The target is a glycosyltransferase subfamily 4-like N-terminal domain-containing protein from the Parcubacteria group: MKIVIATPLYPPDIGDPAPYVKELAKRLAENDEVTVVSYGRLPEKVFGASFVSIEKRHPLPLRLLRFTIALFRATRKADVLYAENGASVELPAGIVALLTKKPLVLHIGDKVAQDKAESGVLLRSIHTFAHGRARKVIQIIPKTRPEILPFTERPDAEFDAYERSWNTHIHELEEIFTHGT

The starting binder is a 63-residue minibinder: QEFDFEGFEEFFVKNEKGFKKFEKYVLKELEEDDDDDDEDREEAKAIVEAFLSFFYDVYKKNQ

Predicted complex (target, then binder):
């Protein structure tokens, strides 16, 4: 299926959910068409995925508008919009879901942004709007890196657990994207 | 986090002069986006209208 991922951060930018989104895009692209829409410059490519980025140099209202336009153009060709939380993505994602009528799946991968959602009229309004447009809200995050064990232990077990965590997460996401619940 | 939504709301969304300036910025972006395709222009117009409608509702809530 055709999946659009909207994220406030993507490598080389540092912070959640950037490393999660890159690993997600890599794994989904094995069996799906993936487009990542992000803020920043020079997104770190992964094989089989497409990338659109909006430079942060613009004033906030123009950044939001340009992101919304790019997200709309990607999403109208897609089957599902998967959005990372945060006001800078939630408002565009909500507008795009409204206008395209495509299913929105909202991922809460940044608890700091979630906690800020009550701090004023604008942020509360964005939160309420995006969550009201979302078909599904999820909070599950797989392991972001395998733990590195001392040489005398069994490092393969940690890597296997990491791989199982991700395979389970991808399977759950694809079920959500397909069934729309 | 990387966006100053509190400052944006204070300057652009809580008062009439600020909101008119915000509307001007958004409408200017629509005019300067010289897309060749009439469909792309209609899409951008619909997006701008939804964008402004959302912020107008927030502006009203702040009054």
């Amino acid at each position: 299926m055709k999946i659009v991922i909207a994220t406030p951060l993507y490598p080389p930018d540092i912070g959640d959910p950037a490393p999660y989104v890159k690993e997600l895009a890599k794994r989904l692209a094995e069996n799906d068409e993936v487009t990542v829409v992000s803020y920043g410059r020079l997104p770190e490519k992964v094989f089989g995925a497409s990338f659109v980025s909006i430079e942060k140099r613009h004033p906030l209202p123009l950044r939001l508008l340009r992101f919304t336009i790019a997200l709309f153009r990607a999403t109208r060709k897609a089957d599902v919009l998967y959005a990372e939380n945060g006001a800078s993505v939630e408002l565009p994602a909500g507008i795009v879901a409204l206008l395209t009528k495509k299913p929105l799946v909202l991922h809460i991968g940044d608890k700091v942004a979630q906690d800020k959602a009550e701090s004023g009229v604008l942020l509360r309004s964005i939160h309420t709007f995006a969550h009201g447009r979302a078909r599904k809200v999820i909070q599950i995050i797989p392991k972001t890196r395998p733990e590195i064990l001392p040489f005398t232990e069994r490092p393969d077990a940690e890597f296997d657990a990491y791989e199982r965590s991700w395979n389970t997460h991808i399977h759950e996401l694809e079920e959500i994207f397909t069934h729309g619940t | 986090q990387e966006f100053d939504f509190e400052g944006f709301e204070e300057f652009f969304v809580k008062n009439e002069k600020g909101f008119k300036k915000f509307e001007k910025y958004v409408l200017k972006e629509l005019e300067e986006d010289d897309d060749d395709d009439d469909e792309d222009r209609e899409e951008a117009k619909a997006i701008v209208e939804a964008f402004l409608s959302f912020f107008y509702d927030v502006y009203k809530k702040n009054q």

The site is largely helical and hydrophobic, formed mainly by target stretches Leu60 to Arg76, Ala87 to Leu99 and Gly120 to Phe129, with several arginines along the first. The binder meets it with three helices and an N-terminal loop. All structures and binding changes here are computed, not measured. Each design alters the parent sequence, meaning the best one so far.

The first design is D33L/K45L/F54V. Binder Asp33 and Lys45 make no steady contact, while Phe54, in helix 3, rests against target Leu91, Ser125, Ile126 and Phe129. In simulations, the variant binds far less favorably than the parent sequence. Val54 keeps only target Leu91 and Phe129, and neither new leucine engages. Valine is probably too small to span this patch.

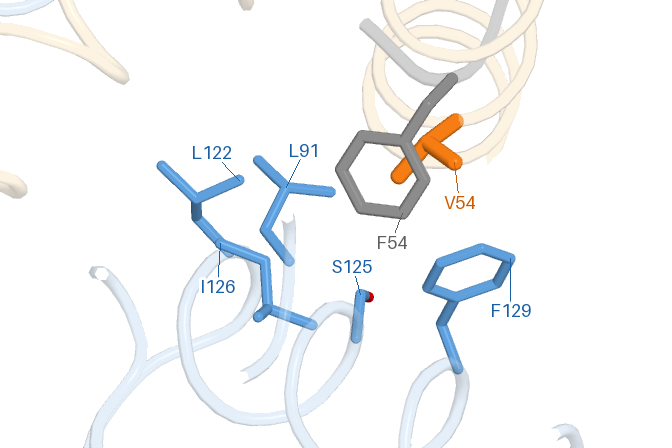
F54V beside target Leu91, Leu122, Ser125, Ile126 and Phe129, with the old side chain gray, the new one orange and the target's residues blue. Only one of the repeated predictions is pictured each time, with dashes for its possible hydrogen bonds; the description keeps to bonds found in a majority of the models.

In F5K/E39A/A50V, binder Phe5 of helix 1 starts among target Leu64, Ala87, Ser88, Leu122, Leu123 and Ile126. Binder Glu39 has no steady partner, and Ala50 meets target Leu99. These changes seem strongly unfavorable to predicted binding. Val50 adds target Ile95, but Lys5 holds none of the ring's contacts, plausibly because a charged side chain suits this greasy pocket poorly.

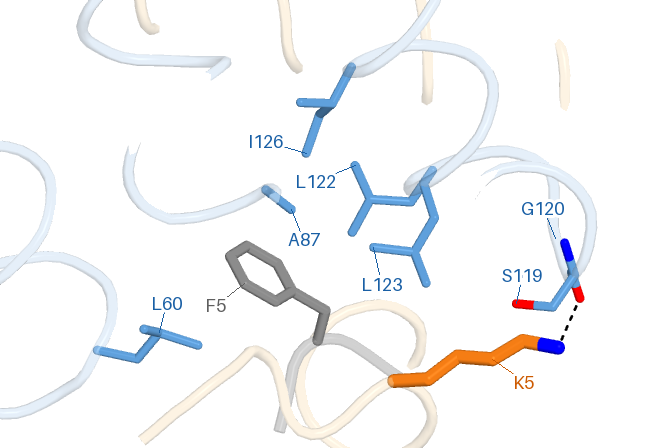
F5K with target Leu60, Ala87, Leu122, Leu123 and Ile126 among its neighbors.

Next is E9K/Y25F/F51L. Binder Glu9 hydrogen-bonds to the backbone of target Leu122, Tyr25 touches target Leu62, and Phe51 lies against target Leu64, Leu65 and Ile95. The mutant's predicted binding is greatly diminished. Phe25 keeps its partner, Leu51 trades target Leu64 for Leu91, and Lys9 disengages. Lysine cannot accept a hydrogen bond as glutamate does, which may explain part of the loss.

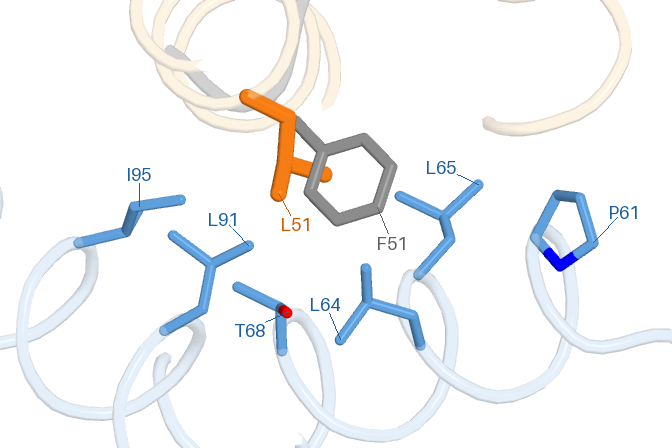
F51L near target Pro61, Leu64, Leu65, Thr68, Leu91 and Ile95.

F8M/V26I/D33L alters binder Phe8, which touches target Leu60, Pro61 and Leu122, along with two helix 2 residues: Val26, grazing target Leu65, and the unengaged Asp33. Against the target, this variant is predicted to perform better and becomes the parent sequence. Met8 exchanges target Leu122 for Leu64, the longer Ile26 settles against target Leu65, and Leu33 brushes target Arg66 and Ile69. Closer hydrophobic fit is a reasonable explanation, though no single change can take the credit.

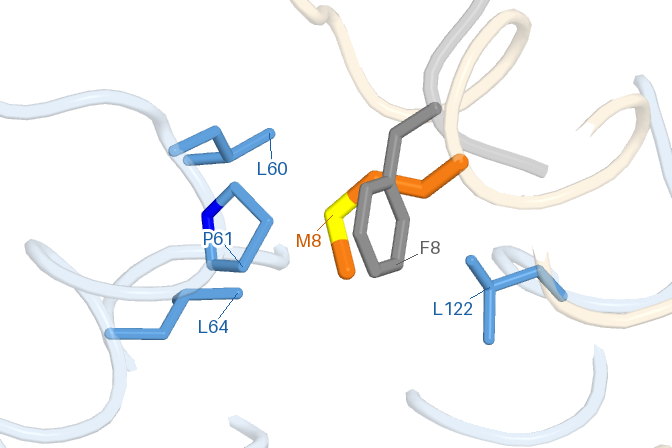
F8M beside target Leu60, Pro61, Leu64 and Leu122.

In L30V/D40V/F51M, binder Leu30 has no steady contact, Asp40 grazes target Arg73 and Arg76, and Phe51 meets target Leu64, Leu65 and Ile95. Checked in silico, the design looks like a downgrade. Val40 leans on target Arg73, while Met51 loses target Leu65, which Val30 only skims. Flexible methionine may fill this space less well than a flat ring.

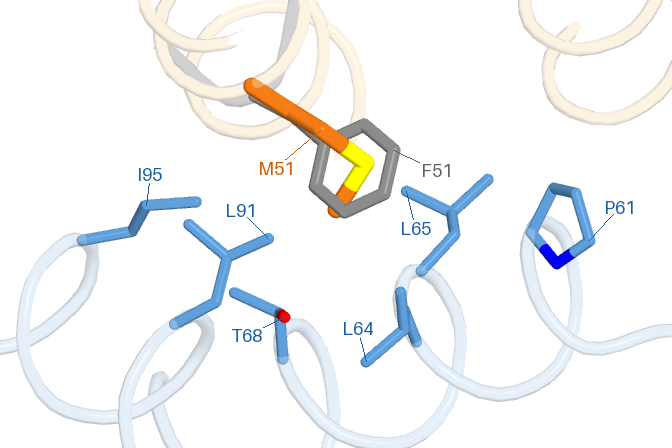
F51M near target Pro61, Leu64, Leu65, Thr68, Leu91 and Ile95.

E9Q/I26Y/F51W involves binder Glu9, now bonded to the backbone of target Val121 and Leu122, and Ile26 and Phe51, which share target Leu65. Relative to the parent sequence, computed binding deteriorates sharply. Gln9 keeps both bonds, Tyr26 bonds to the backbone of target Pro61, and Trp51 gains target Leu91 and a hydrogen bond to target Thr68 while losing Leu65. These contacts do not explain the drop, although two enlarged side chains could crowd each other.

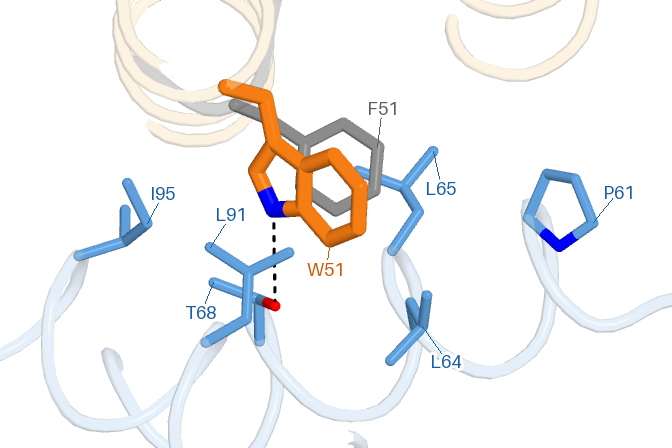
F51W near target Pro61, Leu64, Leu65, Thr68, Leu91 and Ile95.

M8R/F55I/N62Q replaces binder Met8, on target Leu60, Pro61 and Leu64; Phe55, on target Leu91 and Leu122; and Asn62, on target Val121. In simulations, the variant binds about as favorably as the parent sequence, which is retained. Arg8 disengages, Ile55 just reaches target Leu122, and Gln62 keeps its partner. The binder also shifts, and Glu9 loses its backbone bonds. A new salt bridge from binder Asp4 to target Arg63 may help compensate.

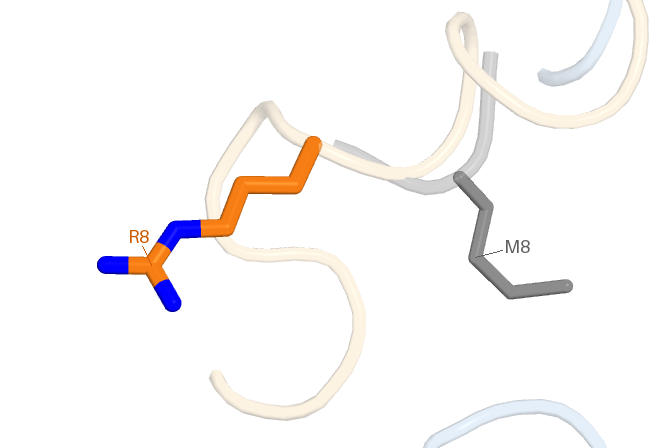
M8R, with the old binder laid onto the new pose and no target residue close enough to draw.

With L33E/D40N/F55D, binder Leu33 starts in light contact with target Arg66 and Ile69, Asp40 with target Arg73 and Arg76, and Phe55 sits against target Leu91 and Leu122. The combination appears highly unfavorable to modelled binding. No reliable bound arrangement emerges, so new contacts cannot be read. A carboxylate between two target leucines is a likely liability.

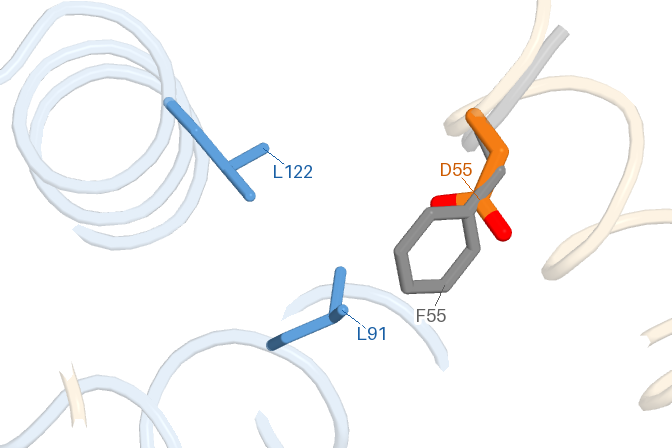
F55D beside target Leu91 and Leu122.

In Q1R/I26A/V48H, binder Gln1 grazes target Pro59, while Ile26 and Val48 both press on target Leu65. This mutant's predicted binding is much diminished. Arg1 finds no steady partner, and Ala26 and His48 scarcely reach target Leu65. Replacing that leucine's hydrophobic cover with a small residue and a polar one probably costs the most.

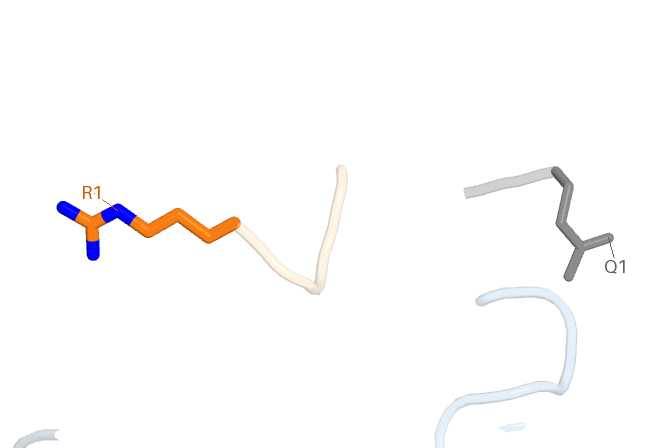
Q1R, with the old binder laid onto the new pose and no target residue within drawing range.

F12Y/Y25L/A44L concerns binder Phe12, on target Pro61; Tyr25, on target Leu62; and Ala44, which has no steady contact. The variant is expected to perform better against the target and becomes the parent sequence. Tyr12 keeps its partner, Leu25 touches both target Pro61 and Leu62, and Leu44 reaches target Ile69. Binder Glu2 also gains a backbone hydrogen bond with target Arg63. The wider nonpolar coverage plausibly helps, though the changes are not tested separately.

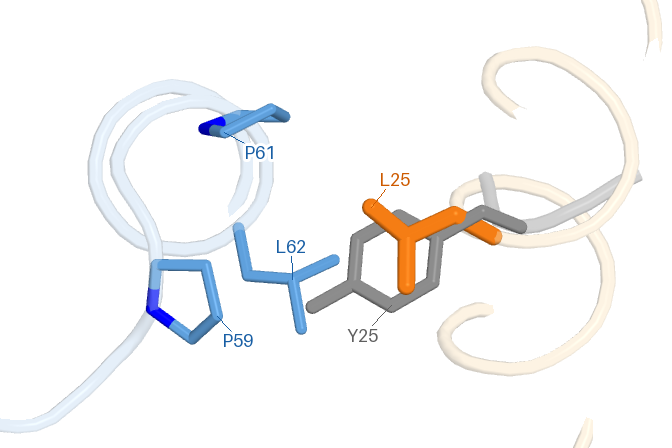
Y25L beside target Pro59, Pro61 and Leu62.

In E29Q/F51E/K61L, binder Glu29 forms a salt bridge with target Arg66, Phe51 occupies its hydrophobic patch, and Lys61 hydrogen-bonds to target Ser125. Checked in silico, this looks like a step down. Gln29 reduces the salt bridge to a hydrogen bond, Glu51 retains only target Leu65, and Leu61 touches target Val121 without the serine bond. Each loss could contribute.

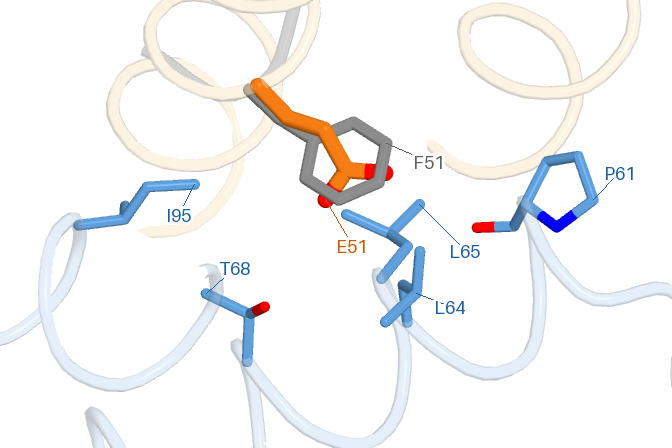
F51E near target Pro61, Leu64, Leu65, Thr68 and Ile95.

L33M/D40Y/N62Y alters binder Leu33, skimming target Arg66 and Ile69; Asp40, skimming target Arg73; and Asn62, touching target Val121. Computed binding is essentially unchanged, so the parent sequence stays. Met33 and Tyr40 make fuller contact with the same partners, and Tyr62 remains on target Val121. These positions seem peripheral, accepting bulk without rewarding it.

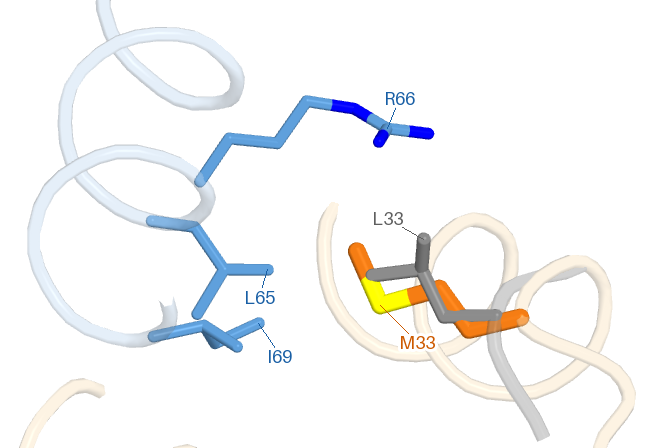
L33M beside target Leu65, Arg66 and Ile69.

F5K/E9A/E43R replaces binder Phe5 in its pocket, Glu9 at the target Leu122 backbone, and Glu43, which forms salt bridges with target Arg73 and Arg76. In simulations, the variant binds far less favorably than the parent sequence. Lys5 again disengages, Ala9 loses the hydrogen bond, and Arg43 puts positive charge near target Arg76. Binder Phe3 picks up some of the vacated pocket, apparently too little to offset lost packing and charge repulsion.

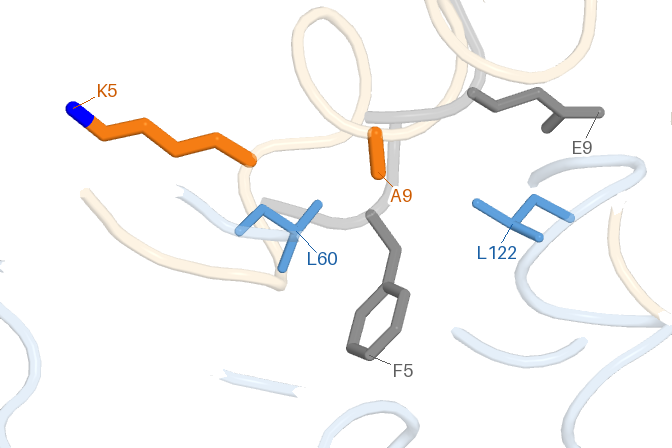
F5K and E9A near target Leu60 and Leu122, with the old binder laid onto the new pose.

In E43R/L44I/V58A, all within helix 3, binder Glu43 begins paired with target Arg73 and Arg76, Leu44 on target Ile69, and Val58 on target Leu122. The set seems very unfavorable to predicted binding. The complex cannot be placed with confidence. Repulsion between binder Arg43 and the target arginines would fit both designs carrying it, although neither isolates it.

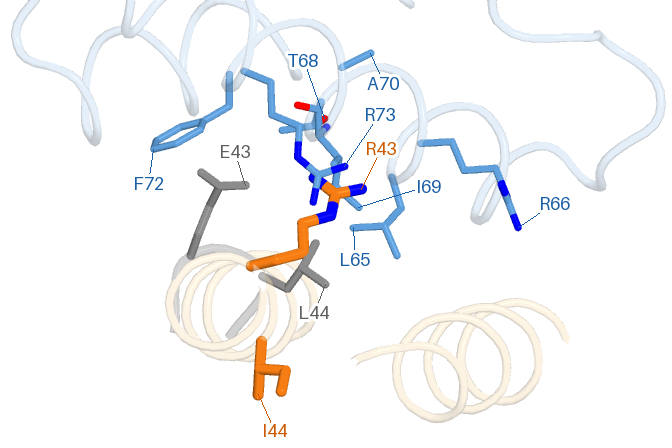
L44I and E43R near target Ile69, Phe72 and Arg73, with the variant laid onto the earlier design's pose.

E9Q/V48I/V58L neutralizes binder Glu9, bonded to the target Leu122 backbone, and enlarges Val48 and Val58, which touch target Leu65 and Leu122 respectively. The mutant's modelled binding is diminished. Gln9 bonds to the backbone of target Val121 and Leu122, Ile48 keeps its partner, and Leu58 adds target Val121. Binder Lys61, however, loses target Val121 and Ser125, perhaps displaced by the larger leucine.

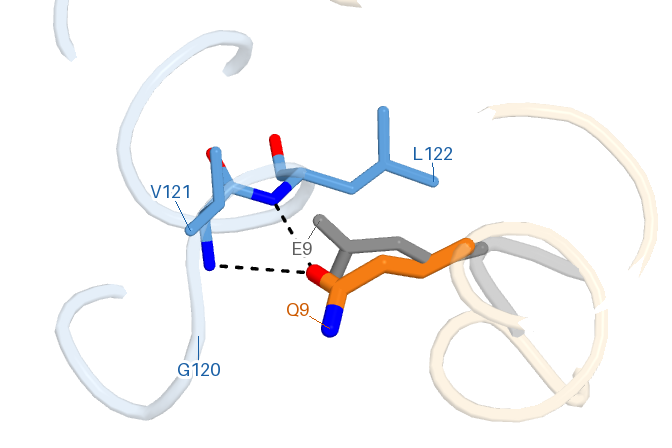
E9Q beside target Gly120, Val121 and Leu122.

In E2S/E43D/V58N, binder Glu2 has a backbone hydrogen bond with target Arg63, Glu43 bridges target Arg73 and Arg76, and Val58 rests on target Leu122. The variant is predicted to perform worse against the target. Ser2 loses the bond, and the shorter Asp43 pairs only with target Arg76, although binder Asp40 now engages both arginines. Asn58 swaps its nonpolar contact for a hydrogen bond to target Ser125, possibly a poor trade.

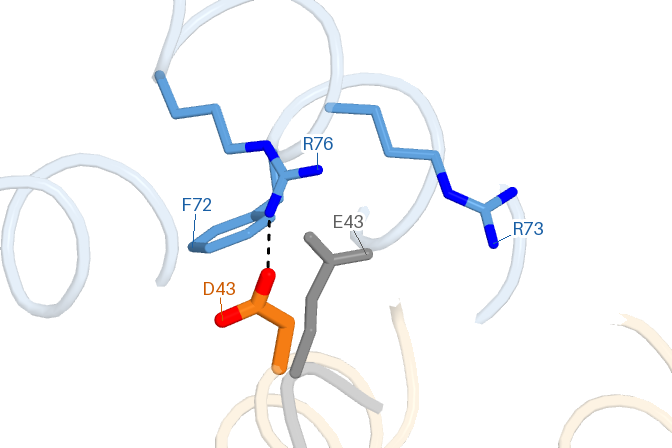
E43D beside target Phe72, Arg73 and Arg76.

The best design carries F8M/F12Y/Y25L/V26I/D33L/A44L. It has a confidently modelled interface and is predicted to bind far better than the starting binder: QEFDFEGMEEFYVKNEKGFKKFEKLILKELEELDDDDDEDREELKAIVEAFLSFFYDVYKKNQ

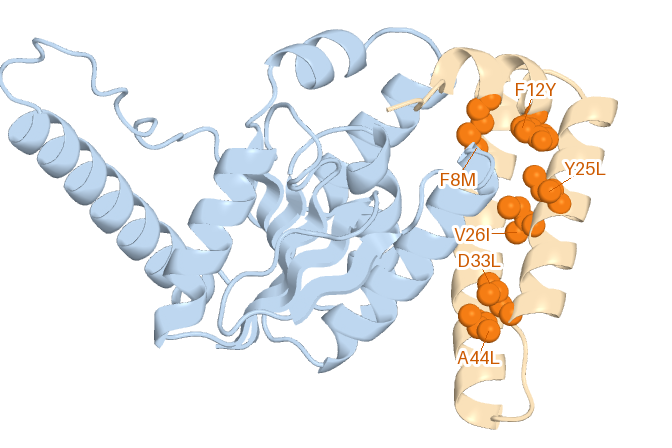
The final complex, with the target pale blue, the binder pale orange and the side chains that differ from the start as orange spheres.

Because the changes come in groups, lessons about single positions remain inferences. The predictions favor a hydrophobic face built on binder Phe5 in the pocket around target Leu64, Leu123 and Ile126, Phe51 against target Leu64, Leu65 and Ile95, and Phe54 across target Leu91, Ile126 and Phe129. Around these, they favor medium-sized nonpolar side chains: binder Leu25 on target Pro61 and Leu62, Ile26 and Val48 on target Leu65, Leu44 on target Ile69, and Val58 on target Leu122. Binder Ile47 also packs broadly, near target Phe72, but is never varied.

For polar contacts, the predictions favor glutamates at binder positions 29 and 43, facing target Arg66, Arg73 and Arg76, and at position 9 by the target Leu122 backbone, with binder Lys61 reaching target Ser125. Binder positions 33, 40 and 62 appear more forgiving. The things to avoid are charge at binder positions 5, 51 and 55, positive charge at 43, small side chains at 26 and 54, and bulkier rings together at 26 and 51.